Designing a nanobody against a lamprey galectin

The target is a galectin from lampreys (Petromyzontidae), or possibly one domain of it.

Target sequence: MGSLEVPYELPVADGVNFGWCLTVRGAILDNPTGFTLNLRTADGNIALHLNPRFQDGDAGRVVVLNSLLGDSWGSEERPGEFPFAAGEPFEVRLRCCEDVFRVEVNDVIPLCDFRHRAEASSITSVHISGDVSLSAVETS

Starting nanobody, numbered sequentially along the chain: QVQLVESGGALVQPGGSLRLSCAASGFTDSIYYLRWYRQAPGKEREWVAGMYADTGSTSYEDSVKGRFTISRDDARNTVYLQMNSLKPEDTAVYYCNVRSREVYWGQGTQVTVSS

Predicted complex (target, then binder):
């Protein structure tokens, strides 16, 4: 059984509602620059952009969250922790709560809460790209 | 210099078909998303159809779903919008839009659906 093809897209048929959970499992490639996980809307915008960067200039390794709405990037959120390592497996979980997406990495590391900037029900797909291999992308 | 040039707009009777073209040139960055928008007189510009460049996945605004199809020809660097079963409500200026690192717009092409 092979890994999922990257870039990977998973349609979300009925939108995202309170209680929705996304689980992404995979591994960071060797010598990575970064990866992205986007919750996309139909018009090509992004309700939640999750972008771990292994090299962000002099800042080093940083996780960046943002949105792309009305074709404009919003304000970046940078939670400070960097729970990813080159060549290592990872699990990212996004949980849709009433006012936020709760972002957890490897079950034991709550990374941050990302306040909703677009209606969660407008989300139509999950898109993952960058320097990862993927073994599972699941919703519940 | 990035350029997007639309063509194919015309006057057509209800129920007819048109294919719009958008010739793209001058891109030095990766293209992420290809879109068509439209703007009817007195209304806001609205998204109509889109295609992700990396997966080829397409999406459509509800009122055009099943009637319009976005496609592309990479050899010609051209994006198409096939419009079938046209209605008077489809009358608008249609714009090609490309998102790379930046967002680029074409000049628009007029589609008029009238008997």
């Amino acid at each position: 059984m092979g890994s999922l093809e990257v870039p990977y897209e998973l349609p979300v048929a009925d939108g995202v509602n309170f209680g929705w959970c996304l689980t992404v499992r995979g591994a960071i490639l060797d010598n990575p620059t970064g990866f992205t996980l986007n919750l996309r809307t139909a018009d090509g915008n992004i309700a939640l952009h999750l972008n771990p960067r292994f090299q962000d200039g002099d800042a080093g390794r940083v996780v960046v969250l943002n949105s792309l709405l009305g074709d404009s990037w919003g304000s970046e959120e940078r939670p400070g922790e960097f729970p990813f390592a080159a060549g290592e497996p990872f699990e990212v979980r996004l949980r849709c709560c009433e006012d936020v997406f709760r972002v957890e990495v490897n079950d034991v590391i709550p990374l941050c809460d990302f306040r909703h900037r677009a209606e969660a029900s407008s989300i139509t797909s999950v898109h993952i790209s960058g320097d990862v291999s993927l073994s599972a992308v699941e919703t519940s | 210099q990035v350029q997007l040039v639309e063509s194919g707009g015309a006057l057509v009777q209800p129920g007819g078909s048109l294919r719009l073209s958008c010739a793209a040139s001058g891109f030095t960055d990766s293209i992420y998303y290809l879109r068509w928008y439209r703007q009817a007189p007195g209304k806001e510009r609205e998204w109509v159809a889109g295609m992700y460049a990396d997966t080829g996945s397409t999406s459509y605004e509800d009122s055009v779903k099943g009637r319009f199809t976005i496609s592309r020809d990479d050899a010609r660097n051209t994006v198409y919008l096939q419009m079938n079963s046209l209605k008077p409500e489809d009358t608008a200026v249609y714009y090609c839009n490309v998102r790379s690192r930046e967002v680029y717009w074409g000049q628009g092409t007029q589609v008029t659906v009238s008997s």

All structures and binding outcomes here are computer predictions rather than measurements.

1. Q: The starting nanobody is the first working design. What does D54->F, in its CDR2, do? A: The variant comes out behind in the prediction and is set aside. Binder D54 rests against target P7 and hydrogen bonds to target H127. Phenylalanine could in principle lie against a proline, but it is much larger and cannot make that hydrogen bond, which may be the cost. The variant has no reliable pose, so its own contacts are unknown.

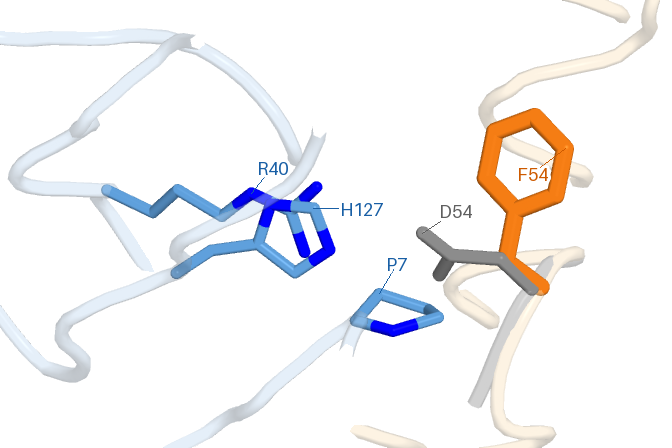
D54->F is overlaid on the earlier pose near target P7, R40 and H127, with the old side chain gray, the new one orange and target residues blue. Here and below, any dashes link polar atoms that lie close in one sampled model; the discussion ignores those that don't recur across predictions.

2. Q: How does the binder fare with Y52->D/V103->Y, in CDR2 and CDR3? A: It comes out behind the working design in the prediction. Binder Y52 lies against target R40 and G44, while binder V103 touches target D71. One replacement trades a ring for a short acid, and the other puts a ring where a small branched side chain sat. Neither can be placed with confidence, and the loss cannot be assigned to either alone.

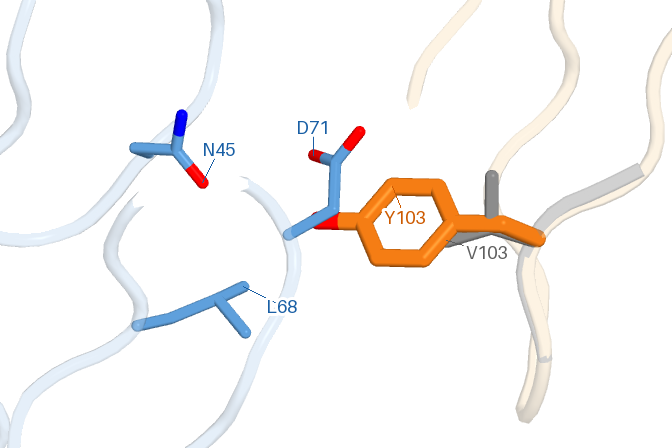
V103->Y is overlaid on the earlier pose near target N45, L68 and D71.

3. Q: What about Y52->N by itself? A: This also comes out behind in the prediction. Asparagine is uncharged, but like aspartate it holds a polar group close to the backbone. Such a group may be poorly accommodated where tyrosine met target R40 and G44, although there is no dependable pose to check this against.

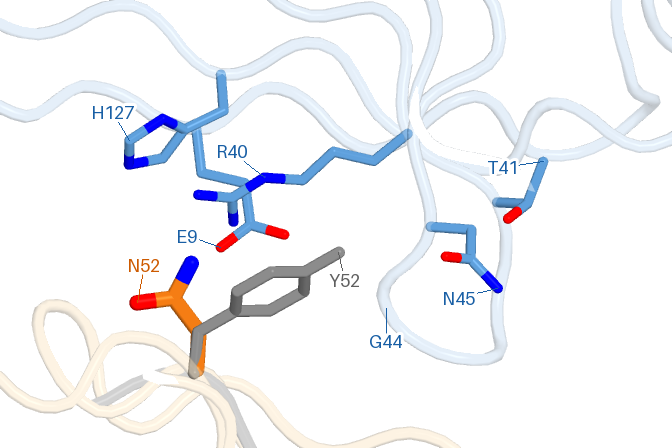
Y52->N is overlaid on the earlier pose near target R40, T41 and G44.

4. Q: What follows from R99->Y in the binder's CDR3? A: The prediction puts the variant behind. Binder R99 hydrogen bonds to the backbone of target G44 and leans on target L68. Arginine can do both because its hydrogen bond donors sit at the end of a flexible hydrocarbon stem. A rigid tyrosine probably cannot match that geometry, though its placement remains uncertain.

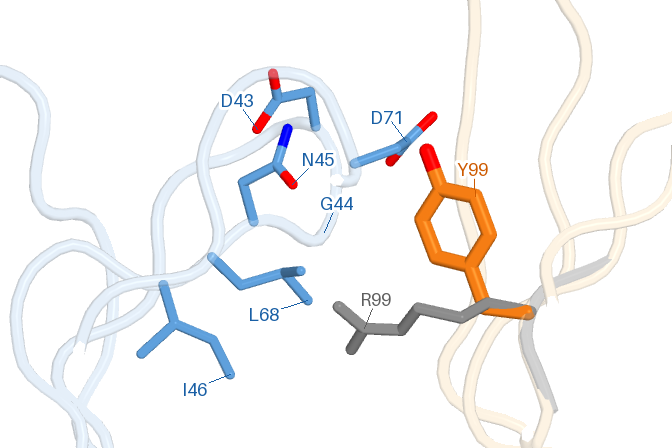
R99->Y is overlaid on the earlier pose near target G44, L68 and D71.

5. Q: How does R35->H/T55->R, in CDR1 and CDR2, compare? A: The pair comes out behind in the prediction. Binder R35 hydrogen bonds to the backbone of target D43 and forms a salt bridge with target D71, while binder T55 hydrogen bonds to target E9. Histidine is shorter than arginine and mostly neutral, so it may fail to span D43 and D71. The new arginine might pair with E9, or might be too bulky. No trustworthy pose emerges, and the two effects cannot be separated.

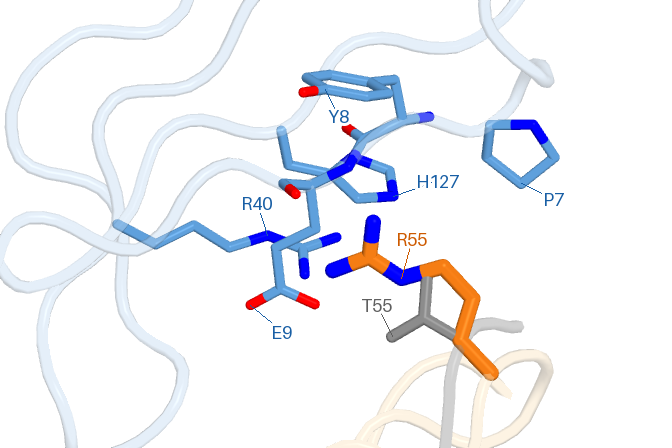
T55->R is overlaid on the earlier pose near target P7, E9 and H127.

6. Q: What happens with R35->S alone? A: The variant comes out behind in the prediction, so the starting sequence remains the working design. Its contacts are uncertain, but serine has no charge to offer target D71 and little reach toward the backbone of target D43. As a single replacement, it suggests that the long, positive side chain at binder position 35 matters in its own right.

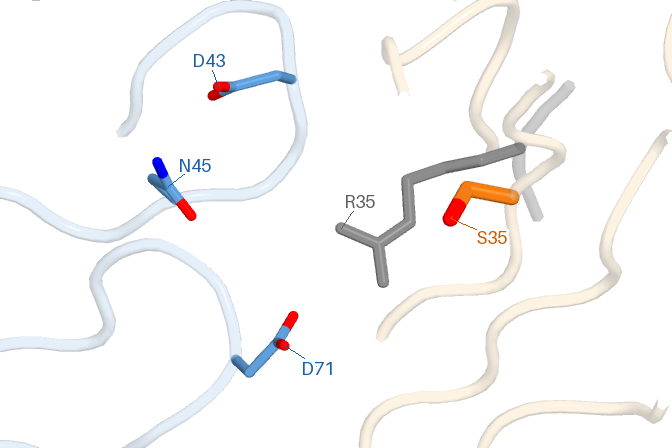
R35->S is shown with target D43, N45 and D71.

7. Q: What does T55->V do in CDR2? A: It comes out ahead in the prediction and becomes the working design. Valine keeps threonine's branched shape but swaps the hydroxyl for a methyl group. The hydrogen bond to target E9 goes, leaving only a light touch on target P7 and E9. Binder D54 also loses its contact with P7, and binder S59 its hydrogen bond to the backbone of target A42. These contacts do not explain the gain. One possibility is that valine costs less to remove from water.

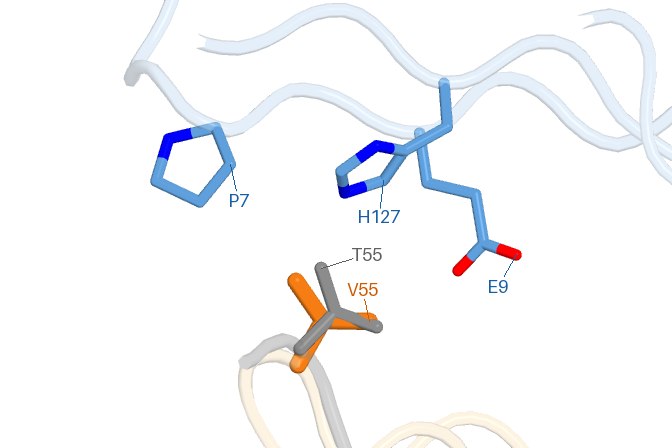
T55->V is shown with target P7, E9 and H127.

8. Q: With valine in place, what is the effect of V55->H? A: This variant comes out far behind in the prediction. Binder V55 only grazes target P7 and E9, so there is little direct contact to lose. The larger, polar histidine ring may instead fit badly in a spot that suits a compact side chain, but no reliable pose confirms it.

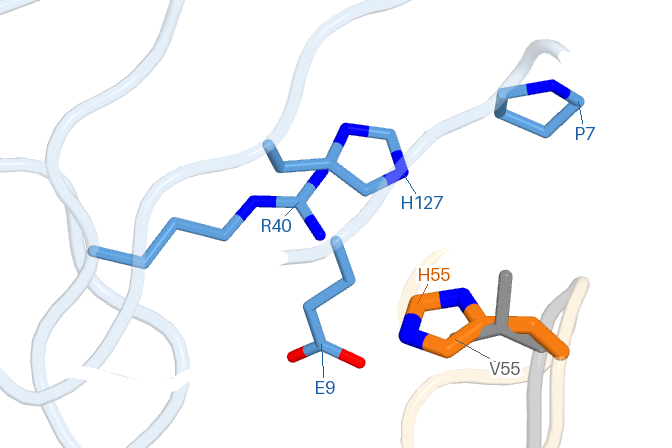
V55->H is overlaid on the earlier pose near target P7, E9 and H127.

9. Q: How does Y52->N fare now that the binder carries V55? A: It lands far behind in the prediction. In this working design, binder Y52 both rests on target R40 and hydrogen bonds to it. Asparagine again leaves the pose unresolved. The repeated result suggests that a short polar side chain suits this site poorly, whether binder position 55 is threonine or valine.

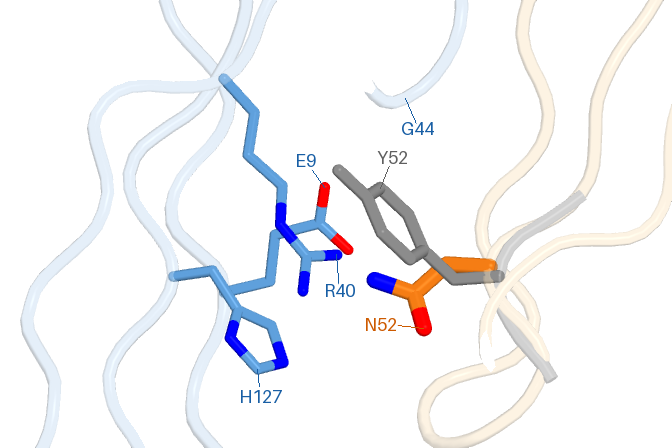
Y52->N is shown with target E9, R40, G44 and H127.

10. Q: What comes of R35->L/S59->Y, in CDR1 and CDR2? A: Together they come out far behind in the prediction. Leucine can reproduce neither binder R35's salt bridge with target D71 nor its hydrogen bond to the backbone of target D43. Tyrosine adds bulk where binder S59 sits against target A42. Losing the arginine is a plausible cause, given R35->S, but the new contacts are unknown and the tyrosine may contribute too.

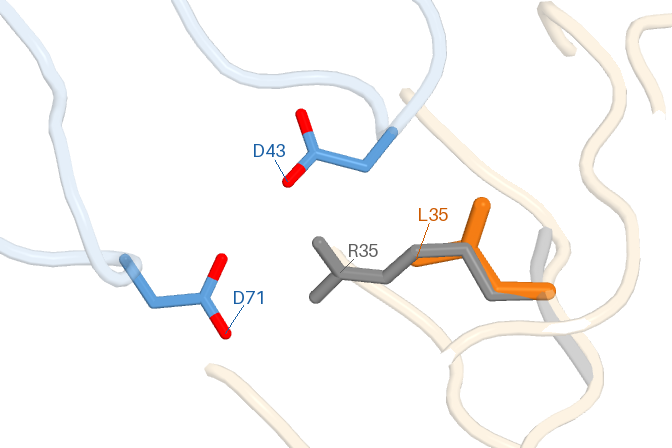
R35->L is overlaid on the earlier pose near target D43 and D71.

11. Q: Where does Y33->K, in CDR1, leave the binder? A: Far behind in the prediction, and the working design is kept. Binder Y33 hydrogen bonds to the backbone of target A42 and lies over target D43 and G44. Lysine might seem a partner for the acidic D43, yet the variant finds no convincing pose. Another positive charge may be unwelcome on a stretch already engaged by binder R35 and R99.

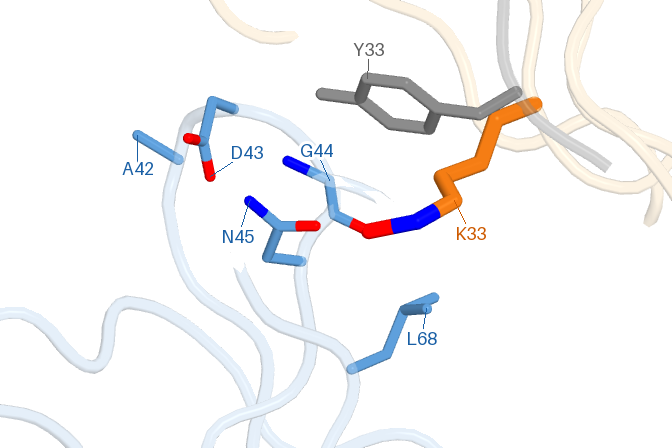
Y33->K is shown with target A42, D43 and G44.

12. Q: What is the result of Y32->E/R101->N, in CDR1 and CDR3? A: The variant comes out ahead in the prediction, and both replacements join V55 in the working design. Neither position touches the target consistently, before or after. Elsewhere, binder D54 regains its contact with target P7, and binder S59 its hydrogen bond to the backbone of target A42. The effect is presumably indirect, perhaps through loop shape or a more negative overall charge, and neither replacement can be credited alone.

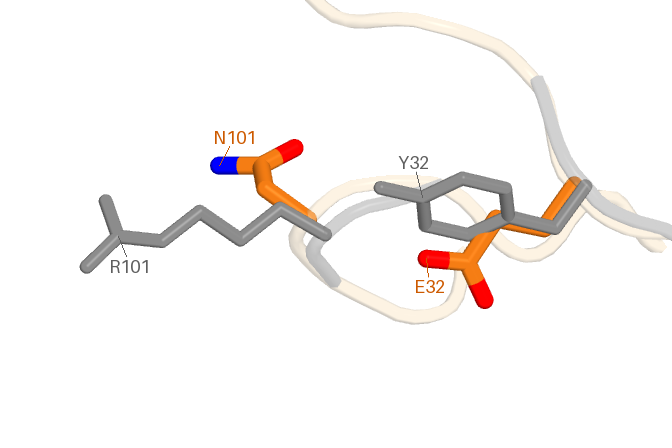
Y32->E/R101->N is shown, with no target residue close enough to draw.

13. Q: What does R99->I do to this working design? A: It comes out far behind in the prediction. Here binder R99 forms a salt bridge with target D71, besides bonding to the backbone of target G44 and touching target L68. Isoleucine keeps the L68 contact and adds target W73, but can make neither polar link, and the pose shifts. Binder E32 now hydrogen bonds to target N38, binder W105 meets target D71, and binder R35 trades its bond to the target D43 backbone for one to target N45. The new contacts apparently do not make up for the anchoring that arginine provides.

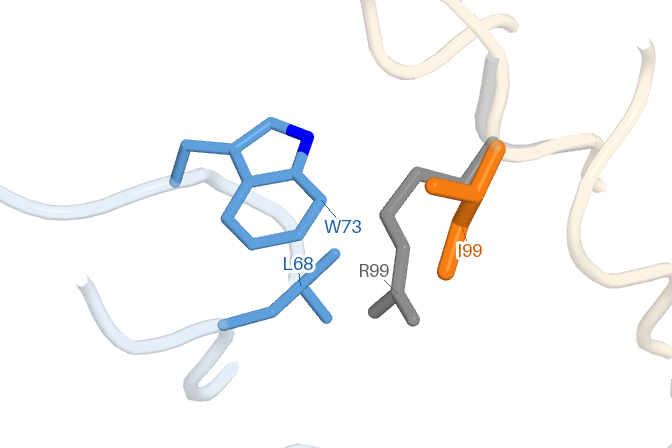
R99->I is shown with target L68 and W73, the old binder overlaid on the new pose.

14. Q: How does D54->L in CDR2 turn out? A: The prediction places it far behind. Leucine is closer to aspartate in size than phenylalanine is, and could in principle sit against target P7, but it cannot hydrogen bond to target H127. Although its pose is uncertain, two losses with hydrophobic side chains suggest that this binder position needs its polar partnership.

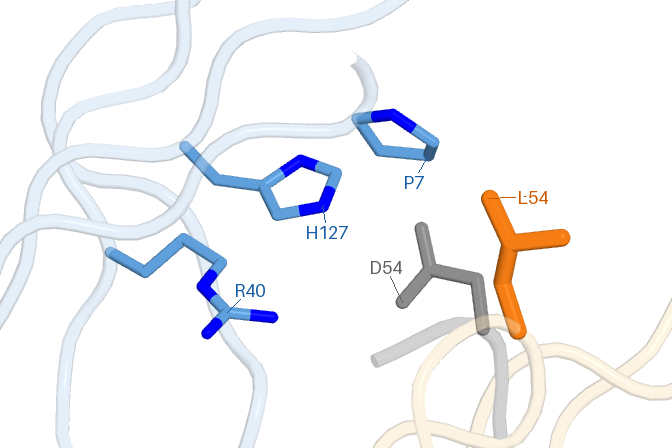
D54->L is shown with target P7, R40 and H127.

15. Q: What about V55->H/V103->Y, in CDR2 and CDR3? A: This pair comes out far behind in the prediction, with no settled pose. Binder V55 touches target P7 and binder V103 touches target D71, and both give way to larger rings. V55->H was already costly alone and could account for the result. V103->Y has appeared only alongside other replacements, so its own effect is unknown.

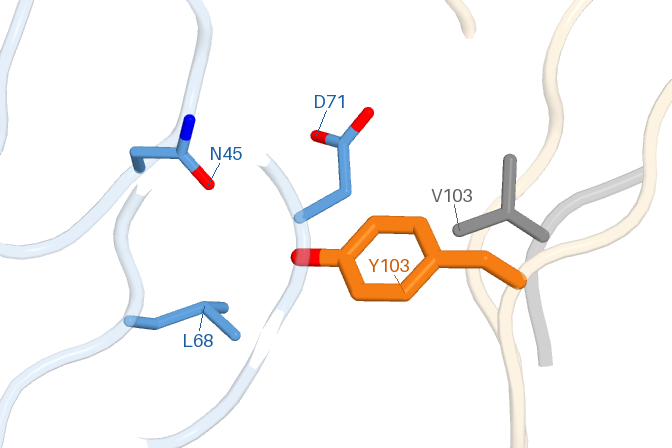
V103->Y is shown with target N45, L68 and D71.

16. Q: What happens with Y33->M in CDR1? A: Methionine comes out ahead in the prediction and is carried forward. Binder Y33's hydrogen bond to the backbone of target A42 and its contact with target D43 both go, leaving M33 against target G44. The contacts alone do not account for the gain. Set beside Y33->K, the result suggests that a flexible side chain fits well over this glycine provided it is uncharged.

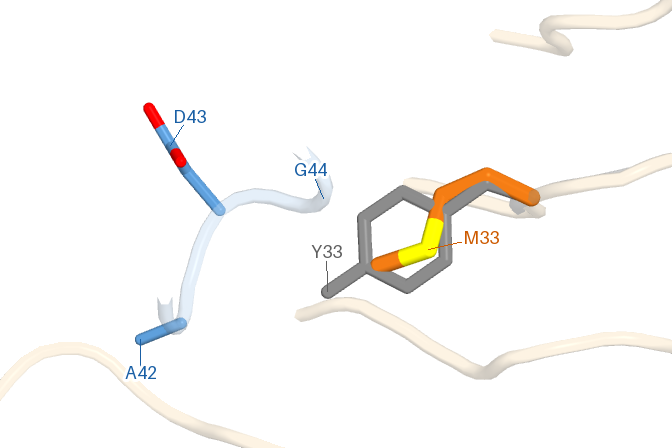
Y33->M is shown with target A42, D43 and G44.

17. Q: How does the binder respond to Y52->G in CDR2? A: It comes out ahead in the prediction, and G52 enters the working design. Just before the change, binder Y52 lies against target R40 and G44 and hydrogen bonds to the backbone of target T41. Glycine merely brushes R40, so the ring is dispensable here and the contacts leave the gain unexplained. Removing the side chain may let the loop settle without burying a polar group, as asparagine might have to. The surrounding sequence has also changed since those earlier variants, including M33.

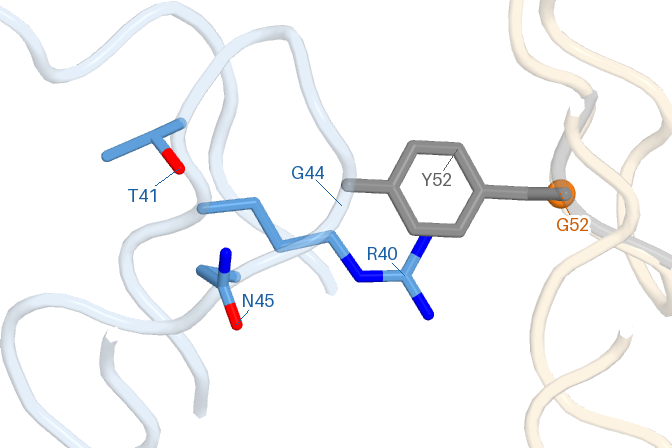
Y52->G is shown with target R40, T41, G44 and N45.

18. Q: What does the charge reversal E102->K in CDR3 do? A: It comes out about level in the prediction, and the working design keeps E102. Neither glutamate nor lysine makes lasting contact with the target, which probably explains why charge matters little at this binder position.

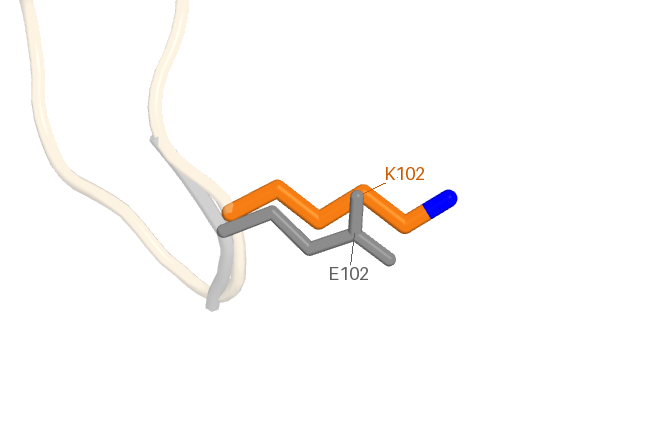
E102->K is shown, with no target residue close enough to draw.

The best design overall carries Y32->E/Y33->M/Y52->G/T55->V/R101->N. It comes out far ahead of the starting nanobody in the prediction, and its interface is modelled with confidence.

Final sequence: QVQLVESGGALVQPGGSLRLSCAASGFTDSIEMLRWYRQAPGKEREWVAGMGADVGSTSYEDSVKGRFTISRDDARNTVYLQMNSLKPEDTAVYYCNVRSNEVYWGQGTQVTVSS

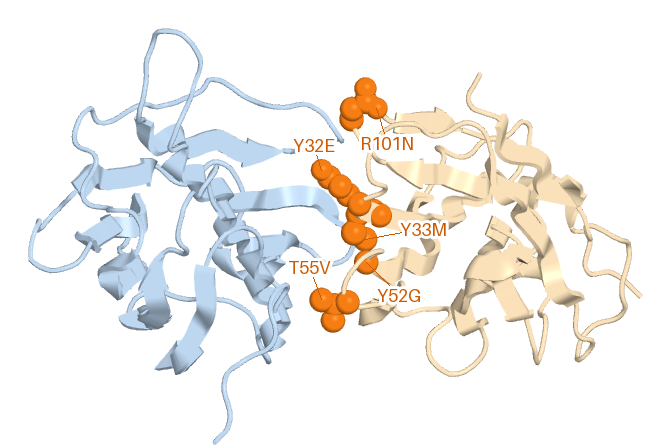
The whole final complex is shown with the target pale blue, the binder pale orange and the side chains that differ from the start as orange spheres.

The predictions favor a binder that holds the target's A42 to G44 stretch and D71 with long, positive side chains. Binder R35 and R99 bond to the backbone of target D43 and G44 respectively, and both form salt bridges with target D71. Binder D54 supplies another anchor, where a small acid bonded to target H127 is favored over hydrophobic alternatives. In support, binder W47 covers target A42 and D43, binder S57 bonds to target E9, binder S59 bonds to the target A42 backbone, and binder V103 touches target D71. None of these supporting positions is varied alone, so their preferences remain open.

Around the anchors, the predictions favor modest, uncharged side chains on the binder, even at the cost of a hydrogen bond: methionine at 33 over target G44, valine at 55 against target P7 and E9, and glycine at 52. Binder E32 and N101 are favored as a pair despite making no steady contact. The changes to avoid, as predicted, are removing either anchoring arginine, or giving the binder lysine at 33, a short polar side chain at 52, a hydrophobic one at 54 or histidine at 55.